The binder covers a strand and an adjacent helix on the ACT domain of LSEI_1046, a UPF0735 protein from Lacticaseibacillus paracasei. The strand offers backbone hydrogen bonds, and together with the helix it presents a patch of leucine, isoleucine and methionine side chains.

Target sequence: VISLMLHHDRGILSEVLTTMSQVQASIVTINQNIPIHNWASVVMSFDISALQGTLDDLVTKLGDIRGVSDVHLVSV

Starting minibinder, 83 residues: SNPERIMQINPEIGDKVYTVIVKMKVSNKRAFQIIAEVDEIVDEVAEKYPDEFGKKAKEEIEKEFAGENVKVEVKEKPKEASN

The predicted pose of the binder on its target:
Amino acid sequence: VISLMLHHDRGILSEVLTTMSQVQASIVTINQNIPIHNWASVVMSFDISALQGTLDDLVTKLGDIRGVSDVHLVSV
Amino acid sequence: SNPERIMQINPEIGDKVYTVIVKMKVSNKRAFQIIAEVDEIVDEVAEKYPDEFGKKAKEEIEKEFAGENVKVEVKEKPKEASN
Repeated sequence: VISLMLHHDRGILSEVLTTMSQVQASIVTINQNIPIHNWASVVMSFDISALQGTLDDLVTKLGDIRGVSDVHLVSV
Repeated sequence: SNPERIMQINPEIGDKVYTVIVKMKVSNKRAFQIIAEVDEIVDEVAEKYPDEFGKKAKEEIEKEFAGENVKVEVKEKPKEASN
């Protein structure tokens, strides 16, 4: 499970999803909470059986996206 | 075969909170596309139809993905039961 904060701006979620697709993460659930001051908490569960690279690499890549912050591995 | 994937959003429109649940049996790639499109639809409906969000959001999402294995439910949180 990965949690992150997204700025409430169009295109940011799409870039996050593109990044996850590129590393072959298979989405199982995604939960986006109410925006607070234009930032929304997002929690994703996914299947990593085909993941390219490490979870740490994925977390780093997501944190490099403009408008994404507080990326954490919460649990598996 | 495609596993069931679940998206949930809890938008706050005015002093009300809704729960939007989208269940989909689609490829992983298509699921990522649908999630992004639903997020945009929810934002647009909240802006254009804040007083009718529950009805309009469900209608617009169902219309956008008609013919696909996508099921949509939109509920107002229990704090504000309808009359």

The binder's first strand pairs with target Val28, Ile30 and Gln32, while its first helix lies against target Leu13, Leu17, Met20, Ser21 and Ile27. All structures and binding outcomes here come from computation, and none has been measured. Each variant is made from the best design so far, the parent sequence, and its swaps are kept only if the prediction improves. Swapped residues always belong to the binder.

## Variant 1: Phe32Lys and Ile35Thr

In the first helix, Phe32 rests on target Leu17, Met20, Ser21 and Ile27, and Ile35 on target Leu17, Ile27 and Ile30. The double swap comes out far behind in the prediction. No reliable bound arrangement emerges. Charged and polar groups probably suit this oily patch poorly, though the two effects cannot be separated.

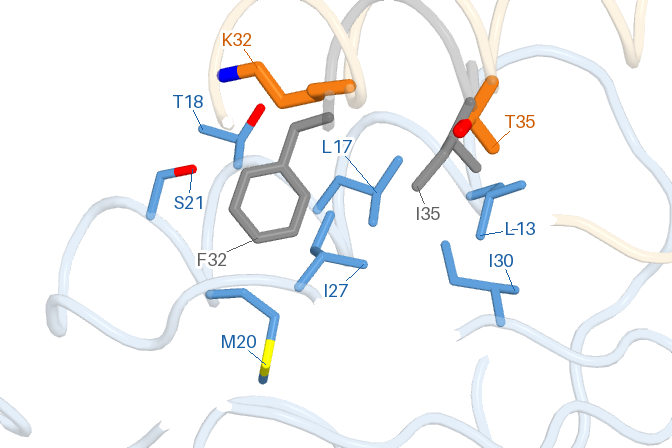
Phe32Lys and Ile35Thr, with old side chains gray, new ones orange, and target residues including Leu17, Met20 and Ile27 blue. Dashes in these pictures mark polar contacts in a single prediction; only those that persist from model to model count as bonds in the text.

## Variant 2: Ala31Pro

Ala31, in the same helix, only grazes target Ile27. With proline, the design is a much poorer predicted binder and cannot be placed on the target with confidence. Proline lacks a backbone amide hydrogen, so it may distort the helix.

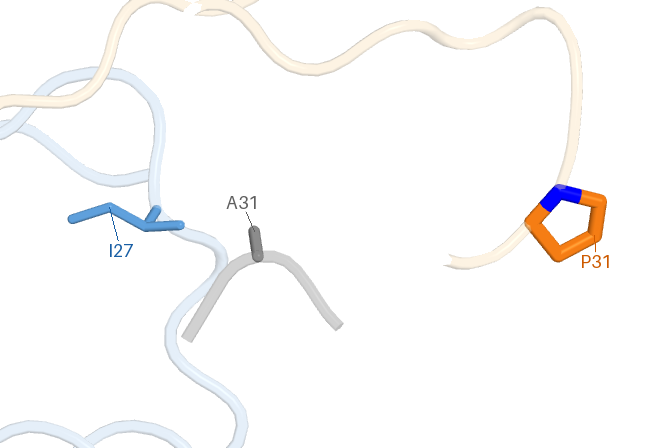
Ala31Pro near target Ile27, with the variant laid onto the earlier design's pose.

## Variant 3: Glu47Tyr

Farther along that helix, Glu47 brushes target Arg10. Predicted affinity is about the same with tyrosine. The ring finds no lasting partner, suggesting that this peripheral position contributes little.

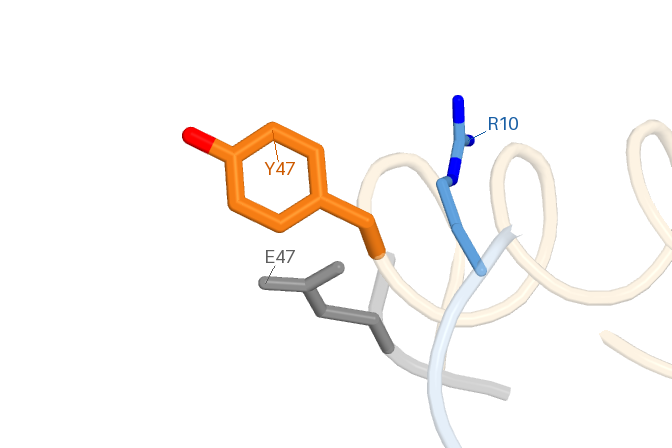
Glu47Tyr beside target Arg10.

## Variant 4: Ile9Lys and Glu44Lys

Ile9 in the first strand lies against target Gln32, and Glu44 in the first helix just reaches target Arg10. The two lysines leave the prediction essentially level. Lys9 keeps the contact and adds a hydrogen bond to Gln32, while Lys44 has no stable contact. The new bond may merely replace one with water.

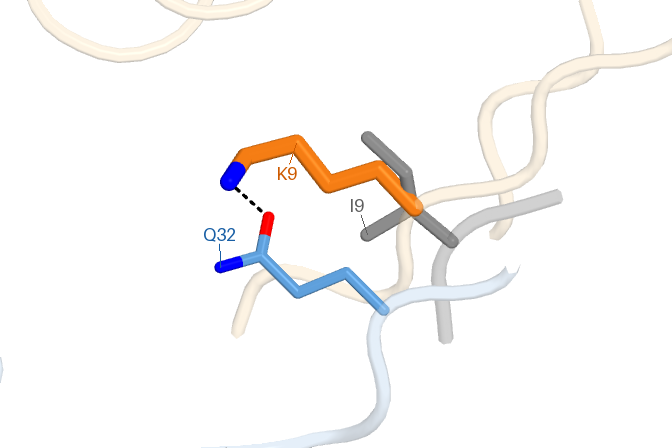
Ile9Lys beside target Gln32.

## Variant 5: Glu12Ala

Glu12, in the first strand, leans on target Ile34. Trimming it to alanine is expected to make little difference to affinity. Ala12 only skims target Ile34 and Pro35, so the longer side chain seems dispensable.

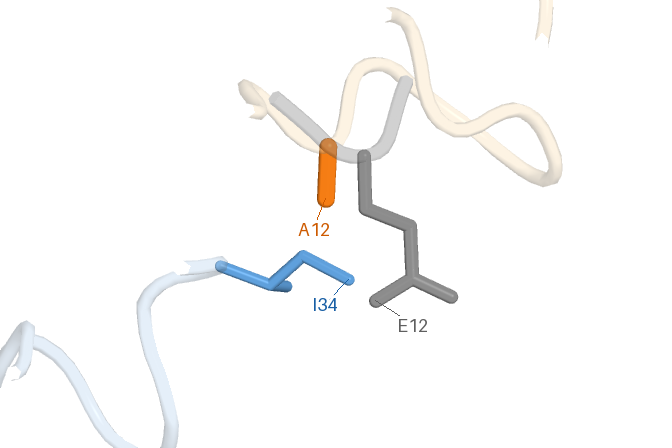
Glu12Ala with target Ile34.

## Variant 6: Ile9Val

This swap removes one carbon from Ile9, which contacts target Gln32. The variant roughly ties with the parent sequence in the prediction. Valine still meets Gln32 and, being likewise beta-branched, presumably suits the strand equally well.

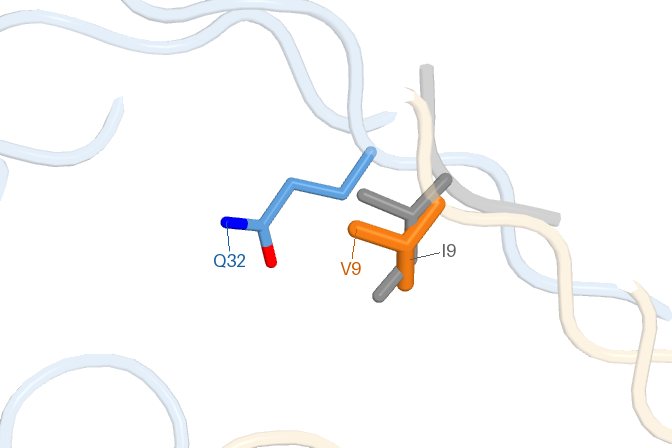
Ile9Val with target Gln32.

## Variant 7: Met7Trp and Glu64Lys

Met7 reaches from the first strand to target Ile30, whereas Glu64 in the second helix has no regular target partner. Together the swaps are expected to reduce affinity. Trp7 contacts target Leu13 and Ile30, and binder Arg5 settles against target Ile27. However, binder Ile35 loses target Ile27 and Ile30, and binder Asp39 loses target Leu13. The bulky indole may wedge the helix away, although Glu64Lys could also contribute.

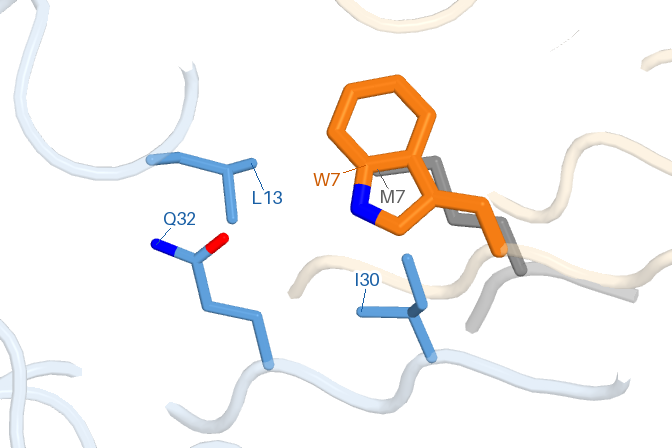
Met7Trp among target Leu13, Ile30 and Gln32.

## Variant 8: Arg5Phe

Early in the first strand, Arg5 hydrogen-bonds to target Ser26 and the backbone of target Ile27. Phenylalanine puts the design far behind in the prediction. No dependable complex is found, plausibly because the ring cannot donate those bonds.

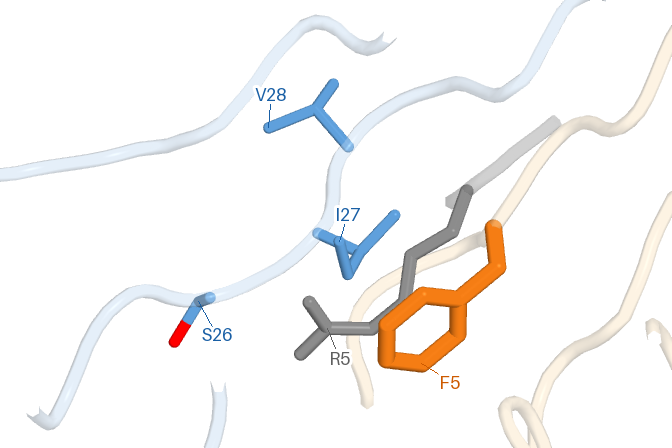
Arg5Phe near target Ser26, Ile27 and Val28.

## Variant 9: Phe32Tyr

This swap adds a hydroxyl to the ring covering target Leu17, Met20, Ser21 and Ile27. The result is a better predicted binder and becomes the parent sequence. Tyr32 retains those contacts and hydrogen-bonds to the backbone of target Ala25. The gain likely comes from reaching a polar group while still covering the hydrophobic patch.

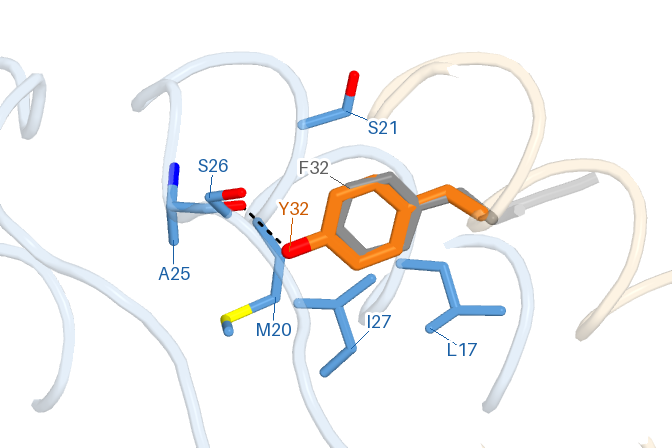
Phe32Tyr with target Leu17, Met20, Ser21, Ala25 and Ile27.

## Variant 10: Ile9Arg

Arginine replaces the strand isoleucine that rests on target Gln32. Predicted binding hardly moves. Arg9 touches Gln32 only lightly, consistent with a position that tolerates varied side chains.

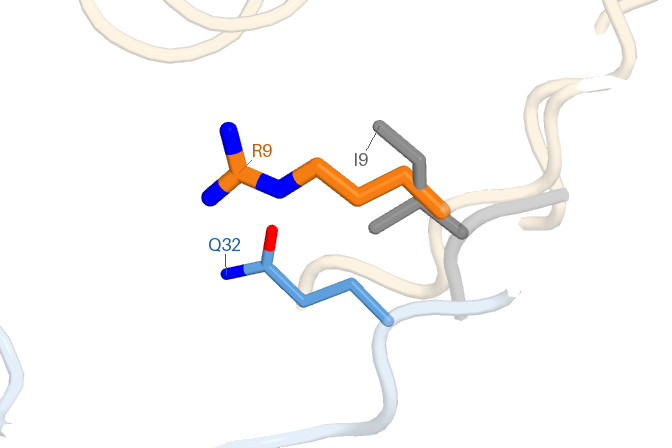
Ile9Arg near target Gln32.

## Variant 11: Glu52Ser

Glu52 occupies a loop with no persistent target contact. Serine leaves expected affinity about where it was. It makes no lasting contact either, the likely reason for the indifference.

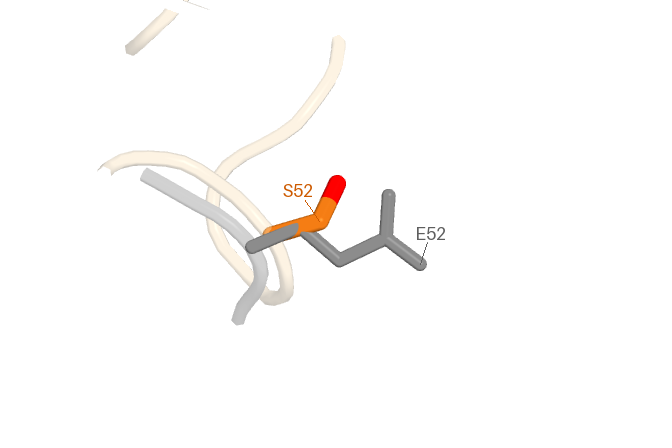
Glu52Ser, with no target residue close enough to draw.

## Variant 12: Pro11Leu

Pro11 sits in the first strand without steadily engaging the target. Leucine comes out ahead in the prediction and joins Tyr32 in the parent sequence. Leu11 merely brushes target Ile34, while binder Asn10 gains contact with target Asn33. Removing proline's backbone constraint may help the strand fit.

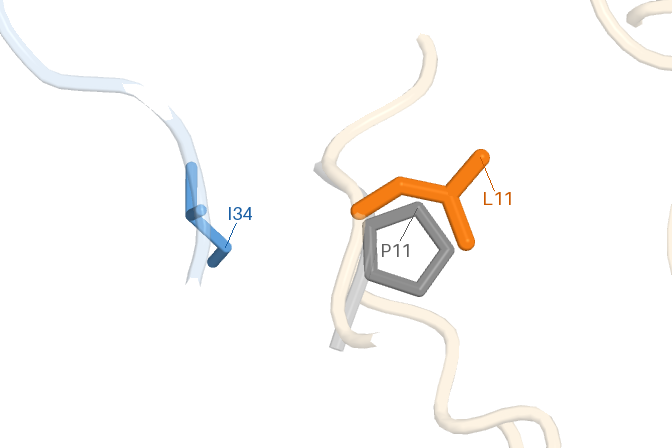
Pro11Leu beside target Ile34.

## Variant 13: Arg5Lys and Ile6Glu

Arg5 hydrogen-bonds to target Ser26 and Ile27 and also lies against the latter, while Ile6 pairs backbone to backbone with target Val28 and Ile30. This variant is a poorer predicted binder. Glu6 preserves the pairing, but Lys5 loses arginine's bonds and only grazes target Ile27 and Val28. Binder Asn28 loses its bond to target Ala25, although binder Tyr32 gains one to the backbone of target Ile27. Lysine probably cannot reproduce arginine's spread of donors, but the glutamate may share the blame.

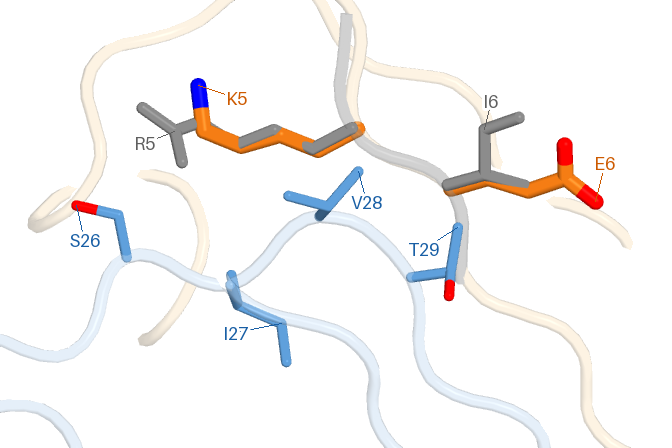
Arg5Lys and Ile6Glu along target Ser26 to Thr29.

## Variant 14: Ile9Arg and Glu37Gln

Ile9 now only skims target Gln32, and Glu37 in the first helix has no consistent target partner. The pair is expected to enhance affinity, and both swaps are carried forward. Arg9 lies against Gln32, while Gln37 remains unengaged. Binder Asp39 gains a hydrogen bond to target Gln32, and binder Glu12 contacts target Ile34. Binder Asn10 trades its backbone bond to target Gln32 and its packing against target Asn33 for a hydrogen bond to Asn33.

Ile9Arg alone is neutral in variant 10, so the gain may reflect Glu37Gln, the presence of Leu11, or a combination. The contacts do not settle which.

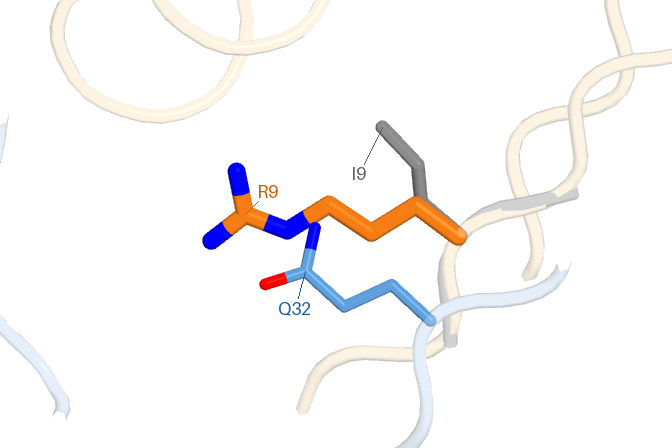
Ile9Arg with target Gln32.

## Variant 15: Gln8Arg

Gln8 pairs through its backbone with target Ile30 and Gln32 and rests against target Asn31. With arginine, predicted affinity holds steady. All these contacts persist, probably because strand pairing depends little on this side chain.

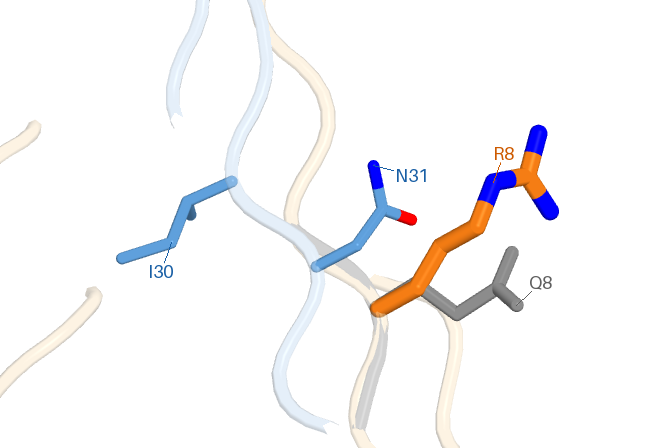
Gln8Arg beside target Ile30 and Asn31.

## Variant 16: Gln8Ile and Tyr32Thr

Gln8 runs along target Ile30 to Gln32, while Tyr32 covers the hydrophobic patch and bonds to target Ala25. The variant falls behind in the prediction. Ile8 keeps glutamine's contacts, but Thr32 reaches only target Leu17. Binder Arg5 and Ile35 lose packing against target Ile27 and Ile30 respectively, and binder Asn28 loses its bond to Ala25, although binder Asn10 gains contacts with target Asn31 to Asn33. Loss of the ring is the likelier cause, but neither swap is tested alone.

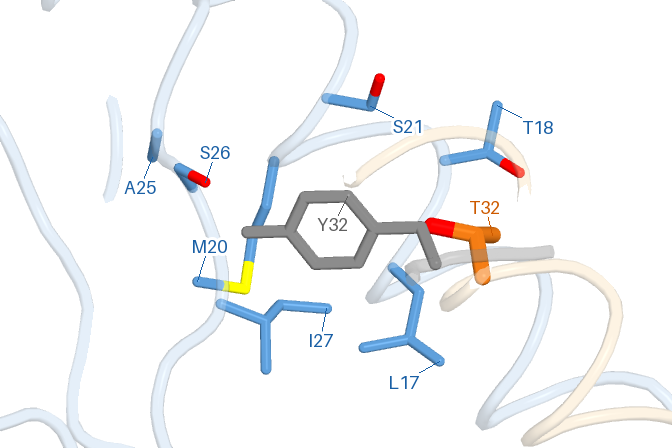
Tyr32Thr with target Leu17, Met20, Ser21, Ala25 and Ile27.

## What this target wants

The best design is variant 14, which carries Ile9Arg, Pro11Leu, Phe32Tyr and Glu37Gln. It is a far better predicted binder than the start, with a confidently modelled interface.

Final sequence: SNPERIMQRNLEIGDKVYTVIVKMKVSNKRAYQIIAQVDEIVDEVAEKYPDEFGKKAKEEIEKEFAGENVKVEVKEKPKEASN

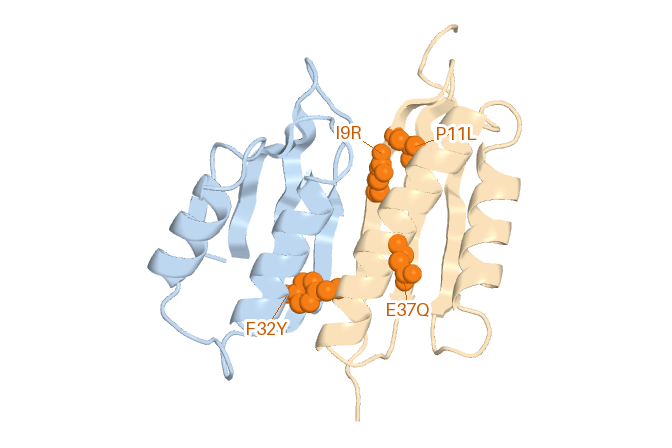
The final complex, with the target pale blue, the binder pale orange, and side chains that differ from the start as orange spheres.

The predictions favor a strand whose backbone at binder positions 6, 8 and 10 pairs with target Val28, Ile30 and Gln32. Nearby, they favor hydrogen-bond donors, binder Arg5 and Asn28, facing target Ala25 to Ile27. Over the hydrophobic patch they prefer an aromatic ring at binder position 32, tyrosine above phenylalanine, alongside nonpolar Ile35 and Met7. Leucine is preferred to proline at binder position 11, and Arg9 with Gln37 is favored as a pair.

Binder positions 8, 9, 12, 47 and 52 tolerate the single swaps tried, although Glu47 forms a salt bridge with target Arg10 in the final model. The predictions argue against proline at helix position 31 and against replacing Arg5. On the weaker evidence of paired swaps, they also disfavor extra bulk at position 7 and small polar or charged side chains over the hydrophobic patch.